# Editing a minibinder against a bacterial P-II protein

Target, a bacterial P-II family nitrogen regulator: MKEIIAYIKPHKLSDVTLALQKVEGLRGISVSEVKGFGRREGQEHACKIDSLLDFAPYARIEIFCNDDLADKLISIVNEVAYTGIRGDGKIYVLNVQQAIKIGKGAINA

Starting binder, 93 residues: SSELWKEIEKAIRDLKKELRKEGKKTGKEKEAEALIDELEDAYNEFTKYEPSKKALKKFLKYLKKAIKVAKKGKGTLKKVKKLVKKLYKLRGQ

Folding the sequences together gives this model.
Amino acid sequence: MKEIIAYIKPHKLSDVTLALQKVEGLRGISVSEVKGFGRREGQEHACKIDSLLDFAPYARIEIFCNDDLADKLISIVNEVAYTGIRGDGKIYVLNVQQAIKIGKGAINA
Amino acid sequence: SSELWKEIEKAIRDLKKELRKEGKKTGKEKEAEALIDELEDAYNEFTKYEPSKKALKKFLKYLKKAIKVAKKGKGTLKKVKKLVKKLYKLRGQ
């Protein structure tokens, strides 16, 4: 099982979620609004200190999926969220060590 | 709408290419990259939730400057401005 975490420009969220919903085998997605402060490429330090209150808004998408579905979902997010303008975001892919459904017999599920 | 964003973004990608080409041709690469940075910053400010009128004006300002430096012409400027203003209207509702 993989965990996919994507940070994308907020105005792309609707298109990305619509494209993801068409993928067979997708169980569901979680969406949140976040604000990020990051370093520009080629800079060794964070942005100016007087910009600490100017965190850039991103949409955060979280997907848990089977390993064989991960590459397809990553490709959809990457292609649909793309603008070619600085700050398109990032996709992180993590291995899920254990997934437990809450309920009786959860450890054996 | 999704299609308006895609058209504006394509226009910006094309402008970046032309600005870099013109900058290399004229020996003004640093000035071209500075203008690209300003245009991209203005675009990103405009894509935030509920963009302000100030963000709209700044984005239009740098679009106009980029189109002029890229030697695109008045027709391109008018078209791109119309798309941006239409998108701003739709987001204000």
């Amino acid at each position: 099982m993989k965990e996919i975490i994507a940070y994308i420009k907020p105005h792309k969220l609707s298109d990305v979620t619509l494209a993801l919903q068409k993928v067979e085998g997708l169980r569901g997605i979680s969406v949140s609004e976040v604000k990020g402060f990051g370093r520009r490429e080629g800079q060794e330090h964070a942005c100016k200190i007087d910009s600490l209150l100017d965190f850039a808004p991103y949409a955060r998408i979280e997907i848990f999926c089977n390993d064989d579905l991960a590459d397809k979902l990553i490709s959809i997010v990457n292609e649909v969220a793309y603008t070619g303008i600085r700050g398109d975001g990032k996709i992180y892919v993590l291995n899920v060590q254990q997934a437990i459904k809450i309920g009786k017999g959860a450890i054996n599920a | 709408s999704s299609e308006l964003w895609k058209e504006i973004e394509k226009a910006i990608r094309d402008l970046k290419k032309e600005l870099r080409k013109e900058g290399k041709k004229t020996g003004k690469e640093k000035e071209a990259e500075a203008l690209i940075d300003e245009l991209e910053d203005a675009y990103n400010e405009f894509t935030k939730y509920e963009p302000s009128k100030k963000a709209l004006k700044k984005f239009l300002k740098y679009l106009k400057k980029a189109i002029k430096v890229a030697k695109k012409g008045k027709g391109t400027l008018k078209k791109v401005k119309k798309l941006v203003k239409k998108l701003y209207k739709l987001r204000g509702q």

The site on the target includes H11, K12 and D15 in a helical segment, P57 in a strand, and the loop residues K9, R40, Y82, T83, G84, I85 and R86. The binder faces it with its first two helices and the loop that follows them. All structures and outcomes here come from computational modelling of the interface, not from measurement.

Each variant is made from the best design so far and compared with it. Edits always refer to binder positions.

## 1. E40M and K48I

Binder E40, in helix 2, lies against target I85 and R86, forming a salt bridge with R86 and a hydrogen bond to its backbone. Binder K48, in the following loop, rests on target P57.

Predicted binding is much weaker, and the starting design stays. Both new side chains keep the packing, and binder D37 now leans on target R86, but M40 makes neither polar link. The likely cost is the lost carboxylate beside the arginine, although K48I may contribute.

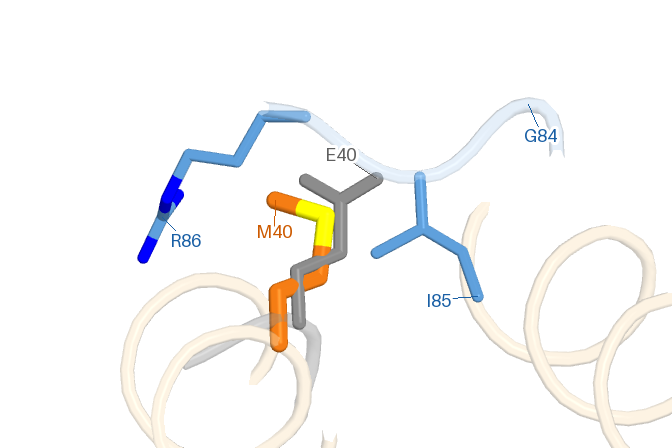
E40M beside target G84, I85 and R86, with the old side chain in gray, the new one in orange and target residues in blue. Only one of the repeated predictions is pictured each time, with dashes for its possible hydrogen bonds; only those that persist from model to model count as bonds in the text.

## 2. F46L and E50P

Binder F46 sits in helix 2 and E50 in the loop beyond it. Neither keeps up a contact with the target.

The pair is predicted to improve binding, and both edits are carried forward. L46 and P50 also stay clear of the target, while binder Y49 loses its contacts with target P10 and E33. The contacts do not explain the gain. Proline may stiffen the loop, or leucine may fit the binder's fold better.

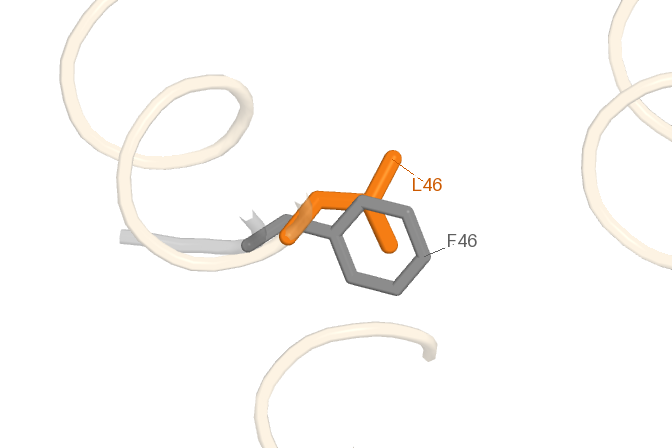
F46L, with no target residue near enough to be drawn.

## 3. R13M and T47V

Binder R13, in helix 1, lies along target Y82 and G84 and hydrogen-bonds to the backbone of T83. Binder T47, in helix 2, touches target H11.

The modelled interface deteriorates, so neither edit is kept. M13 covers target Y82, T83 and G84, and V47 still meets H11, but the backbone hydrogen bond is gone. Methionine has no side-chain donor, which plausibly matters beside an exposed loop backbone.

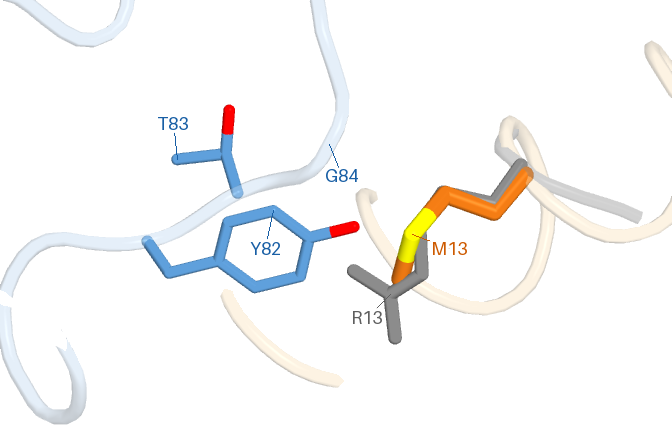
R13M with target Y82, T83 and G84.

## 4. E9T and T47Q

Binder E9, in helix 1, hydrogen-bonds to target H11, forms a salt bridge with K12 and rests against T83 and I85. Binder T47 also contacts target H11.

These edits are predicted to impair binding severely and are dropped. The variant has no reliable placement on the target, so its contacts cannot be read. Threonine probably lacks the reach and charge to replace glutamate, though the larger Q47 could also interfere.

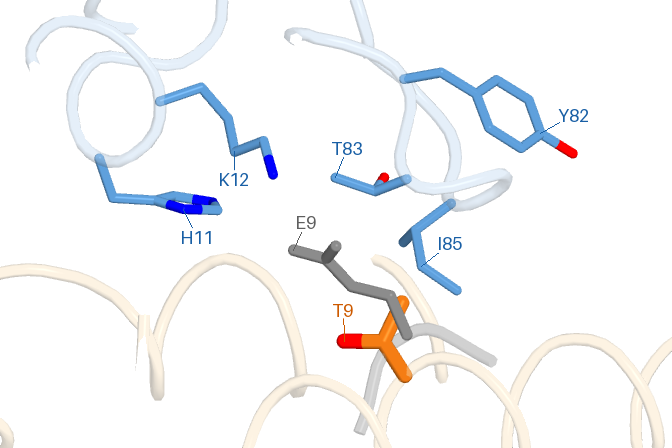
E9T with target H11, K12, Y82, T83 and I85.

## 5. E9K and K16Q

Binder E9, the partner of target H11 and K12, becomes positive. Further along helix 1, K16 hydrogen-bonds to the backbone of target G84.

Predicted binding is far weaker, and the best design so far stands. Again the model finds no trustworthy arrangement of the complex. A lysine facing target K12 would turn attraction into repulsion, a plausible cause that cannot be separated from the effect of K16Q.

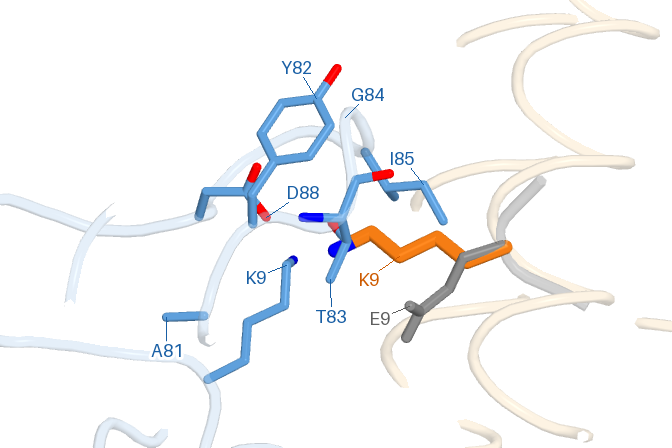
E9K, overlaid on the earlier design's pose, with target residues including K9, T83 and I85.

## 6. E40K and D41R

Binder E40 and D41, neighbours in helix 2, each form a salt bridge with target R86. Both become basic.

The modelled interface deteriorates sharply, and the variant is discarded. How it would sit on the target is too uncertain to assign contacts. Positive side chains directed at target R86, with target R40 nearby, would be expected to repel this patch.

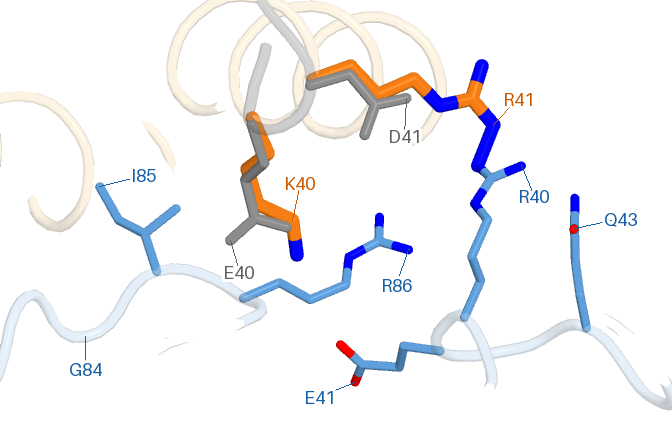
E40K and D41R with target residues including R40, I85 and R86.

## 7. S2N and E40H

Binder S2, at the start of helix 1, hydrogen-bonds to target D15. Binder E40 engages both the charge and the backbone of target R86.

The variant is predicted to weaken binding and is not kept. N2 preserves the bond to target D15 and adds packing there. H40 retains the contacts with target I85 and R86, including the backbone hydrogen bond, but loses the salt bridge. That suggests the negative charge has value of its own.

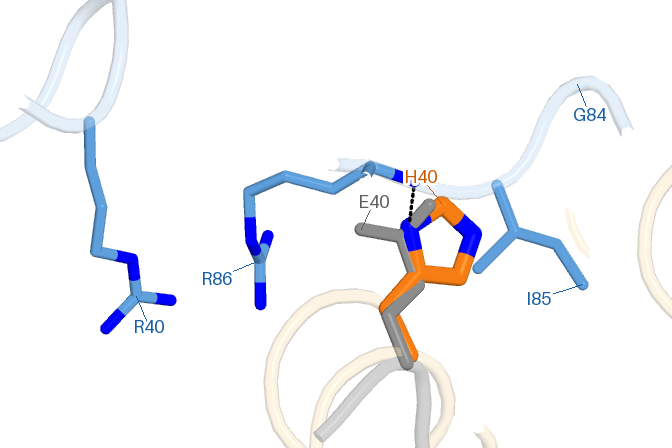
E40H with target R40, G84, I85 and R86.

## 8. K6N and G92A

Binder K6, in helix 1, only grazes target K12. G92, in helix 4, has no lasting contact with the target.

Predicted binding is stronger, and this becomes the best design so far, with F46L and E50P retained. N6 hydrogen-bonds to target K12, while the bonds from binder S2 to target D15 and binder Y43 to target H11 disappear. Replacing a like charge with a neutral acceptor probably suits the lysine. A92 remains off the interface but may steady its helix, so the credit is uncertain.

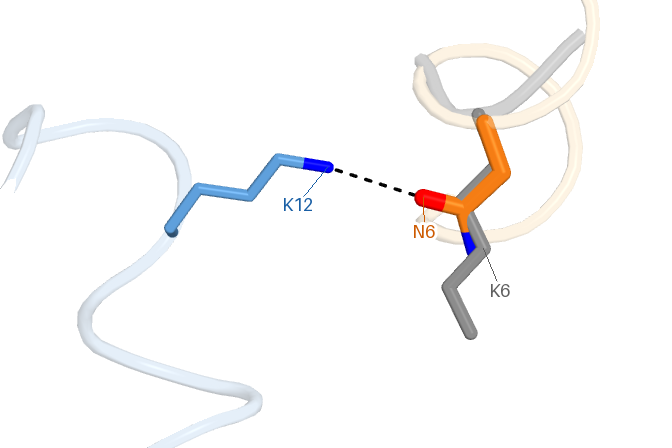
K6N beside target K12.

## 9. N6L and E9G

Binder N6 and E9 both engage target K12, and E9 also reaches H11, T83 and I85.

Together the edits are predicted to weaken binding greatly, and both are rejected. L6 merely brushes target K12, and G9 has only faint contact with T83 and I85. Binder Y43 regains its bond to target H11, but that evidently cannot replace the lost polar network and packing. Glycine may also loosen helix 1.

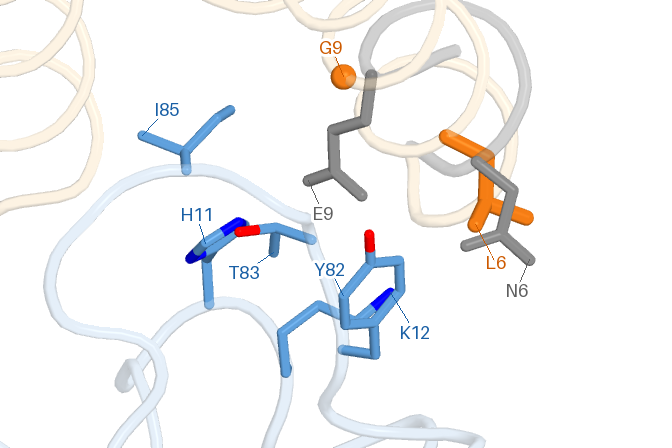
E9G and N6L with target H11, K12, Y82, T83 and I85.

## 10. N6R and E9N

The same binder positions change: N6, hydrogen-bonded to target K12, and E9, linked to both H11 and K12.

Predicted binding is much weaker, leaving the best design so far unchanged. R6 finds no stable partner. N9 still lies against target T83 and I85 but bonds to neither H11 nor K12, and binder Y43 moves in to contact and bond with H11. Filling the space at position 9 seems insufficient without glutamate's polar links.

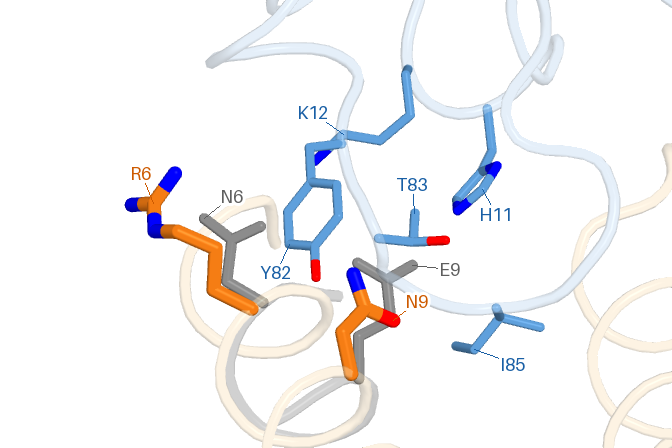
E9N and N6R with target H11, K12, Y82, T83 and I85.

## 11. W5L and E40D

Binder W5, in helix 1, rests against target H11. Binder E40, paired with target R86, is shortened by a carbon but keeps its charge.

The variant is predicted to impair binding and is set aside. L5 still touches target H11. D40 keeps the packing and the backbone hydrogen bond but makes no salt bridge with target R86. Reach therefore appears to matter alongside charge, although leucine's smaller surface may share the blame.

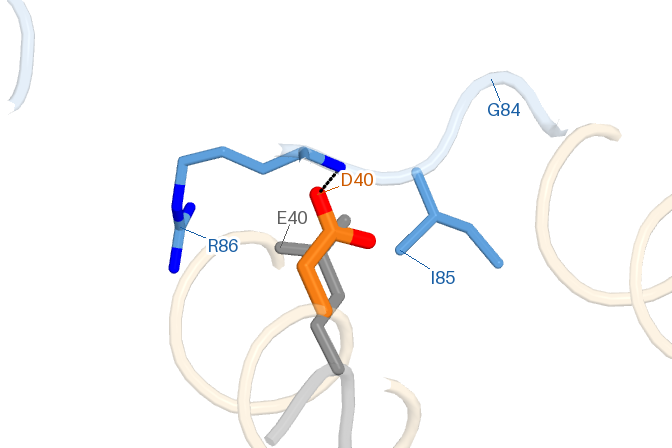
E40D with target G84, I85 and R86.

## 12. S2G and R13K

Binder S2 now has only a glancing contact with target D15. Binder R13 lies on target Y82 and G84 and bonds to the T83 backbone.

The modelled interface deteriorates, and neither edit is carried forward. G2 is similarly peripheral. K13 contacts target Y82, T83 and G84 but, like methionine earlier, misses the hydrogen bond. Arginine's long, branched donor group probably counts for more here than positive charge alone.

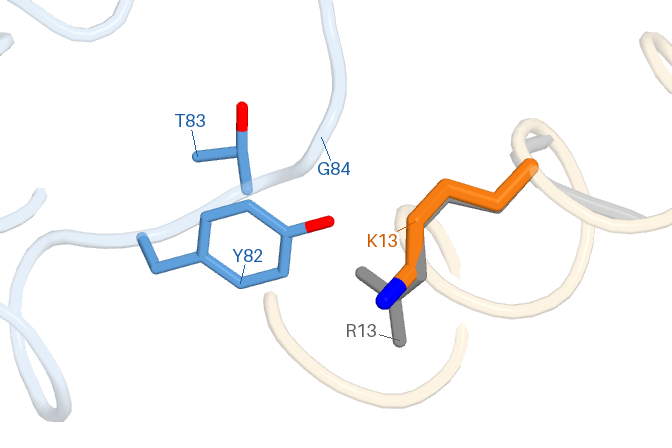
R13K with target Y82, T83 and G84.

## 13. E40R and N44V

Binder E40 holds target R86. A turn further along helix 2, N44 hydrogen-bonds to target K9 and the R86 backbone.

Predicted binding is far weaker, so the variant is dropped. The new arginine still packs against target I85 and R86 but brings a like charge close to R86, and V44 loses touch with the target. Binder D37 loses its backbone hydrogen bond with target R86, while binder Y43 gains a bond to target H11. Repulsion and lost hydrogen bonds probably compound each other.

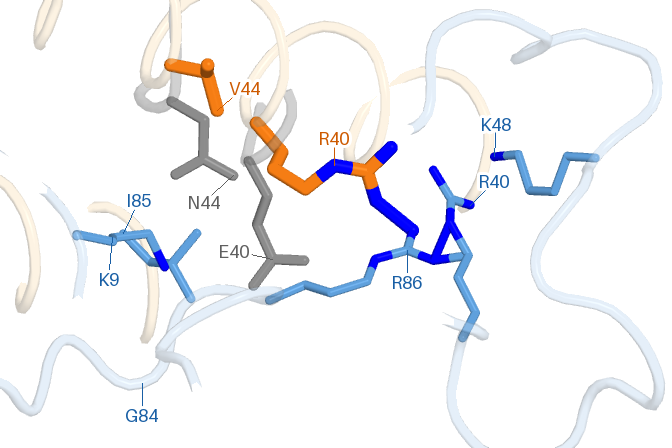
E40R and N44V with target residues including K9, R40, I85 and R86.

## 14. N6K and R91K

Binder N6, hydrogen-bonded to target K12, returns to lysine. R91, in helix 4, makes no sustained target contact.

These edits are predicted to weaken binding and are not adopted. K6 only skims target K12 and D15, and K91 stays away from the target. Binder Y43 bonds to target H11 again. Since A92 is still present, the result supports a role for N6 in the earlier gain, though R91K prevents a clean test.

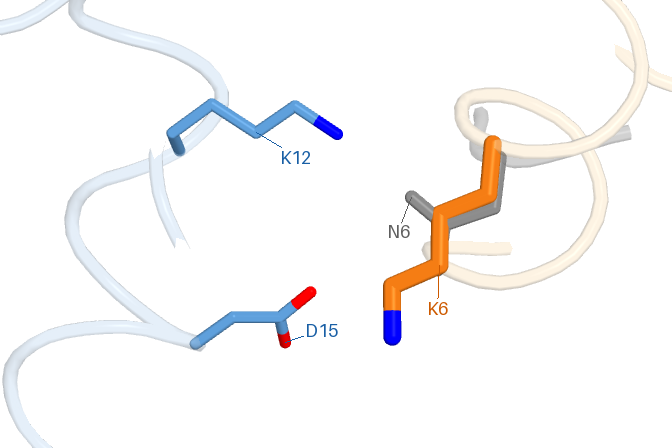
N6K with target K12 and D15.

## 15. N44H and T47D

Binder N44 links target K9 and the R86 backbone, while binder T47 sits against target H11.

The modelled interface deteriorates, and the best design so far remains. H44 trades asparagine's bonds for a bond to the target P57 backbone and packing against K9, A56, P57, Y58 and G87. D47 contacts target P10, H11 and P57, bonding to both the side chain and backbone of H11.

Elsewhere, binder D37 gains packing against target R86, but E40 loses its salt bridge and R13 leaves target Y82 and G84. The new contacts may draw the binder away from more valuable ones.

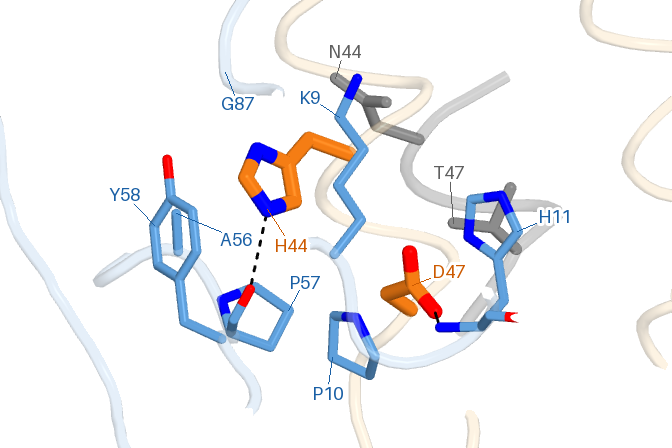
N44H and T47D with target residues including K9, P10, H11 and P57.

## 16. E9N and D37L

Binder E9 engages target H11 and K12. Binder D37, in helix 2, forms salt bridges with target R40 and R86, plus a backbone hydrogen bond with R86.

The pair is predicted to impair binding greatly and is rejected. N9 keeps only its packing against target T83 and I85, and L37 simply rests on R86. Binder S2 and Y43 recover bonds to target D15 and H11, respectively. These apparently cannot offset removing an acid from each helix.

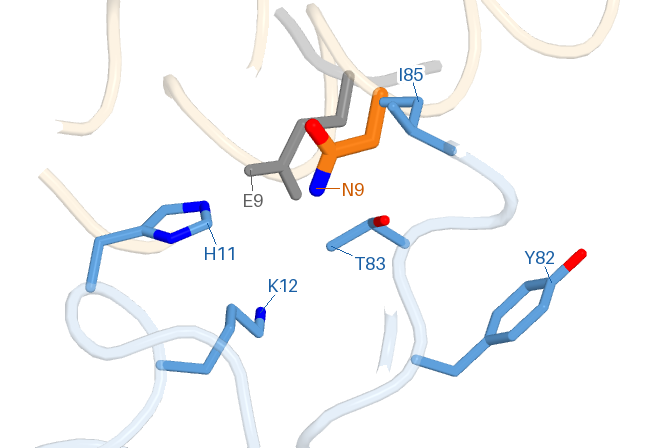
E9N with target H11, K12, Y82, T83 and I85.

## 17. N6Q and E40P

Binder N6 hydrogen-bonds to target K12. Binder E40 lies against target I85 and makes its polar links with R86.

Predicted binding is much weaker, and both edits are dropped. Q6 hardly reaches target K12 despite sharing asparagine's amide, and P40 retains only packing against R86. Binder R13 also loses target Y82, and K16 its bond to the target G84 backbone. Besides removing the charge, proline may distort helix 2 and shift the whole interface.

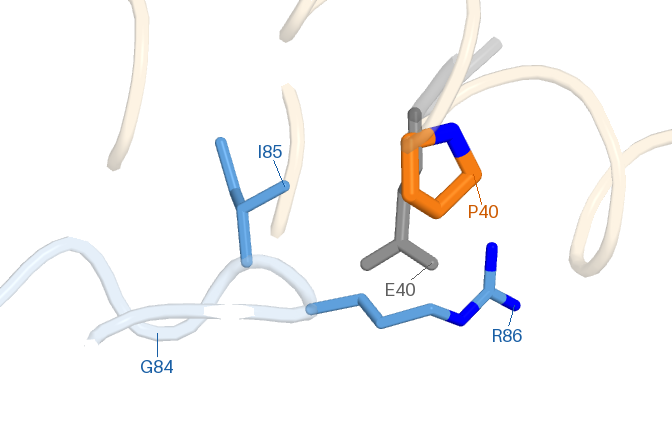
E40P with target G84, I85 and R86.

## The final design and what this target favors

The best design overall is variant 8, which carries K6N, F46L, E50P and G92A. Its predicted binding is much stronger than that of the starting design, and its interface is modelled with confidence.

Final sequence: SSELWNEIEKAIRDLKKELRKEGKKTGKEKEAEALIDELEDAYNELTKYPPSKKALKKFLKYLKKAIKVAKKGKGTLKKVKKLVKKLYKLRAQ

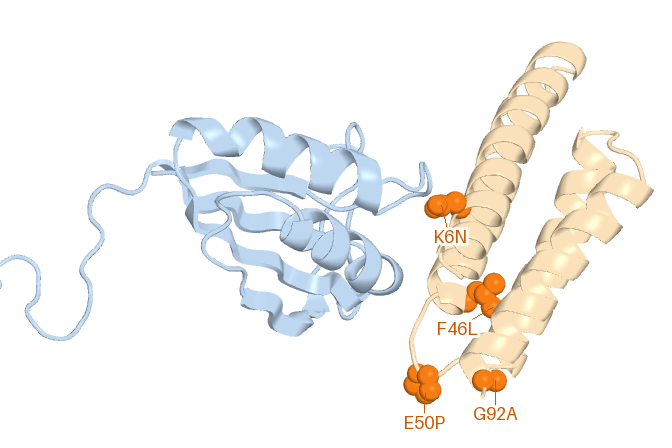
The final complex, with the target in pale blue, the binder in pale orange and side chains that differ from the start as orange spheres.

The predictions favor acidic side chains placed to meet the target's positive charges. Because edits came in pairs, the best evidence lies in recurring patterns. Every variant replacing binder E9 or E40 has weaker predicted binding. Glutamate at 9 reaches target H11 and K12, and glutamate at 40 makes a salt bridge with target R86 that even aspartate misses. Binder D37 and D41 complete the acidic face opposite target R86, with D37 also reaching target R40.

Around these, the models favor specific hydrogen-bond partners: asparagine at 6 for target K12, arginine at 13 for the T83 backbone, and asparagine at 44 for K9 and the R86 backbone. Binder K16 bonds to the target G84 backbone. Packing comes from binder I12 and Y43 against target I85, W5 and T47 against H11, and K48 against P57, though none of these is tested alone.

The predictions argue against positive charges facing target K12 or R86, nonpolar or shorter replacements for the key glutamates, and probably glycine or proline in the middle of the contacting helices. They also give no reward for extra contacts gained at the expense of the existing salt bridge and packing around the target's Y82–R86 loop.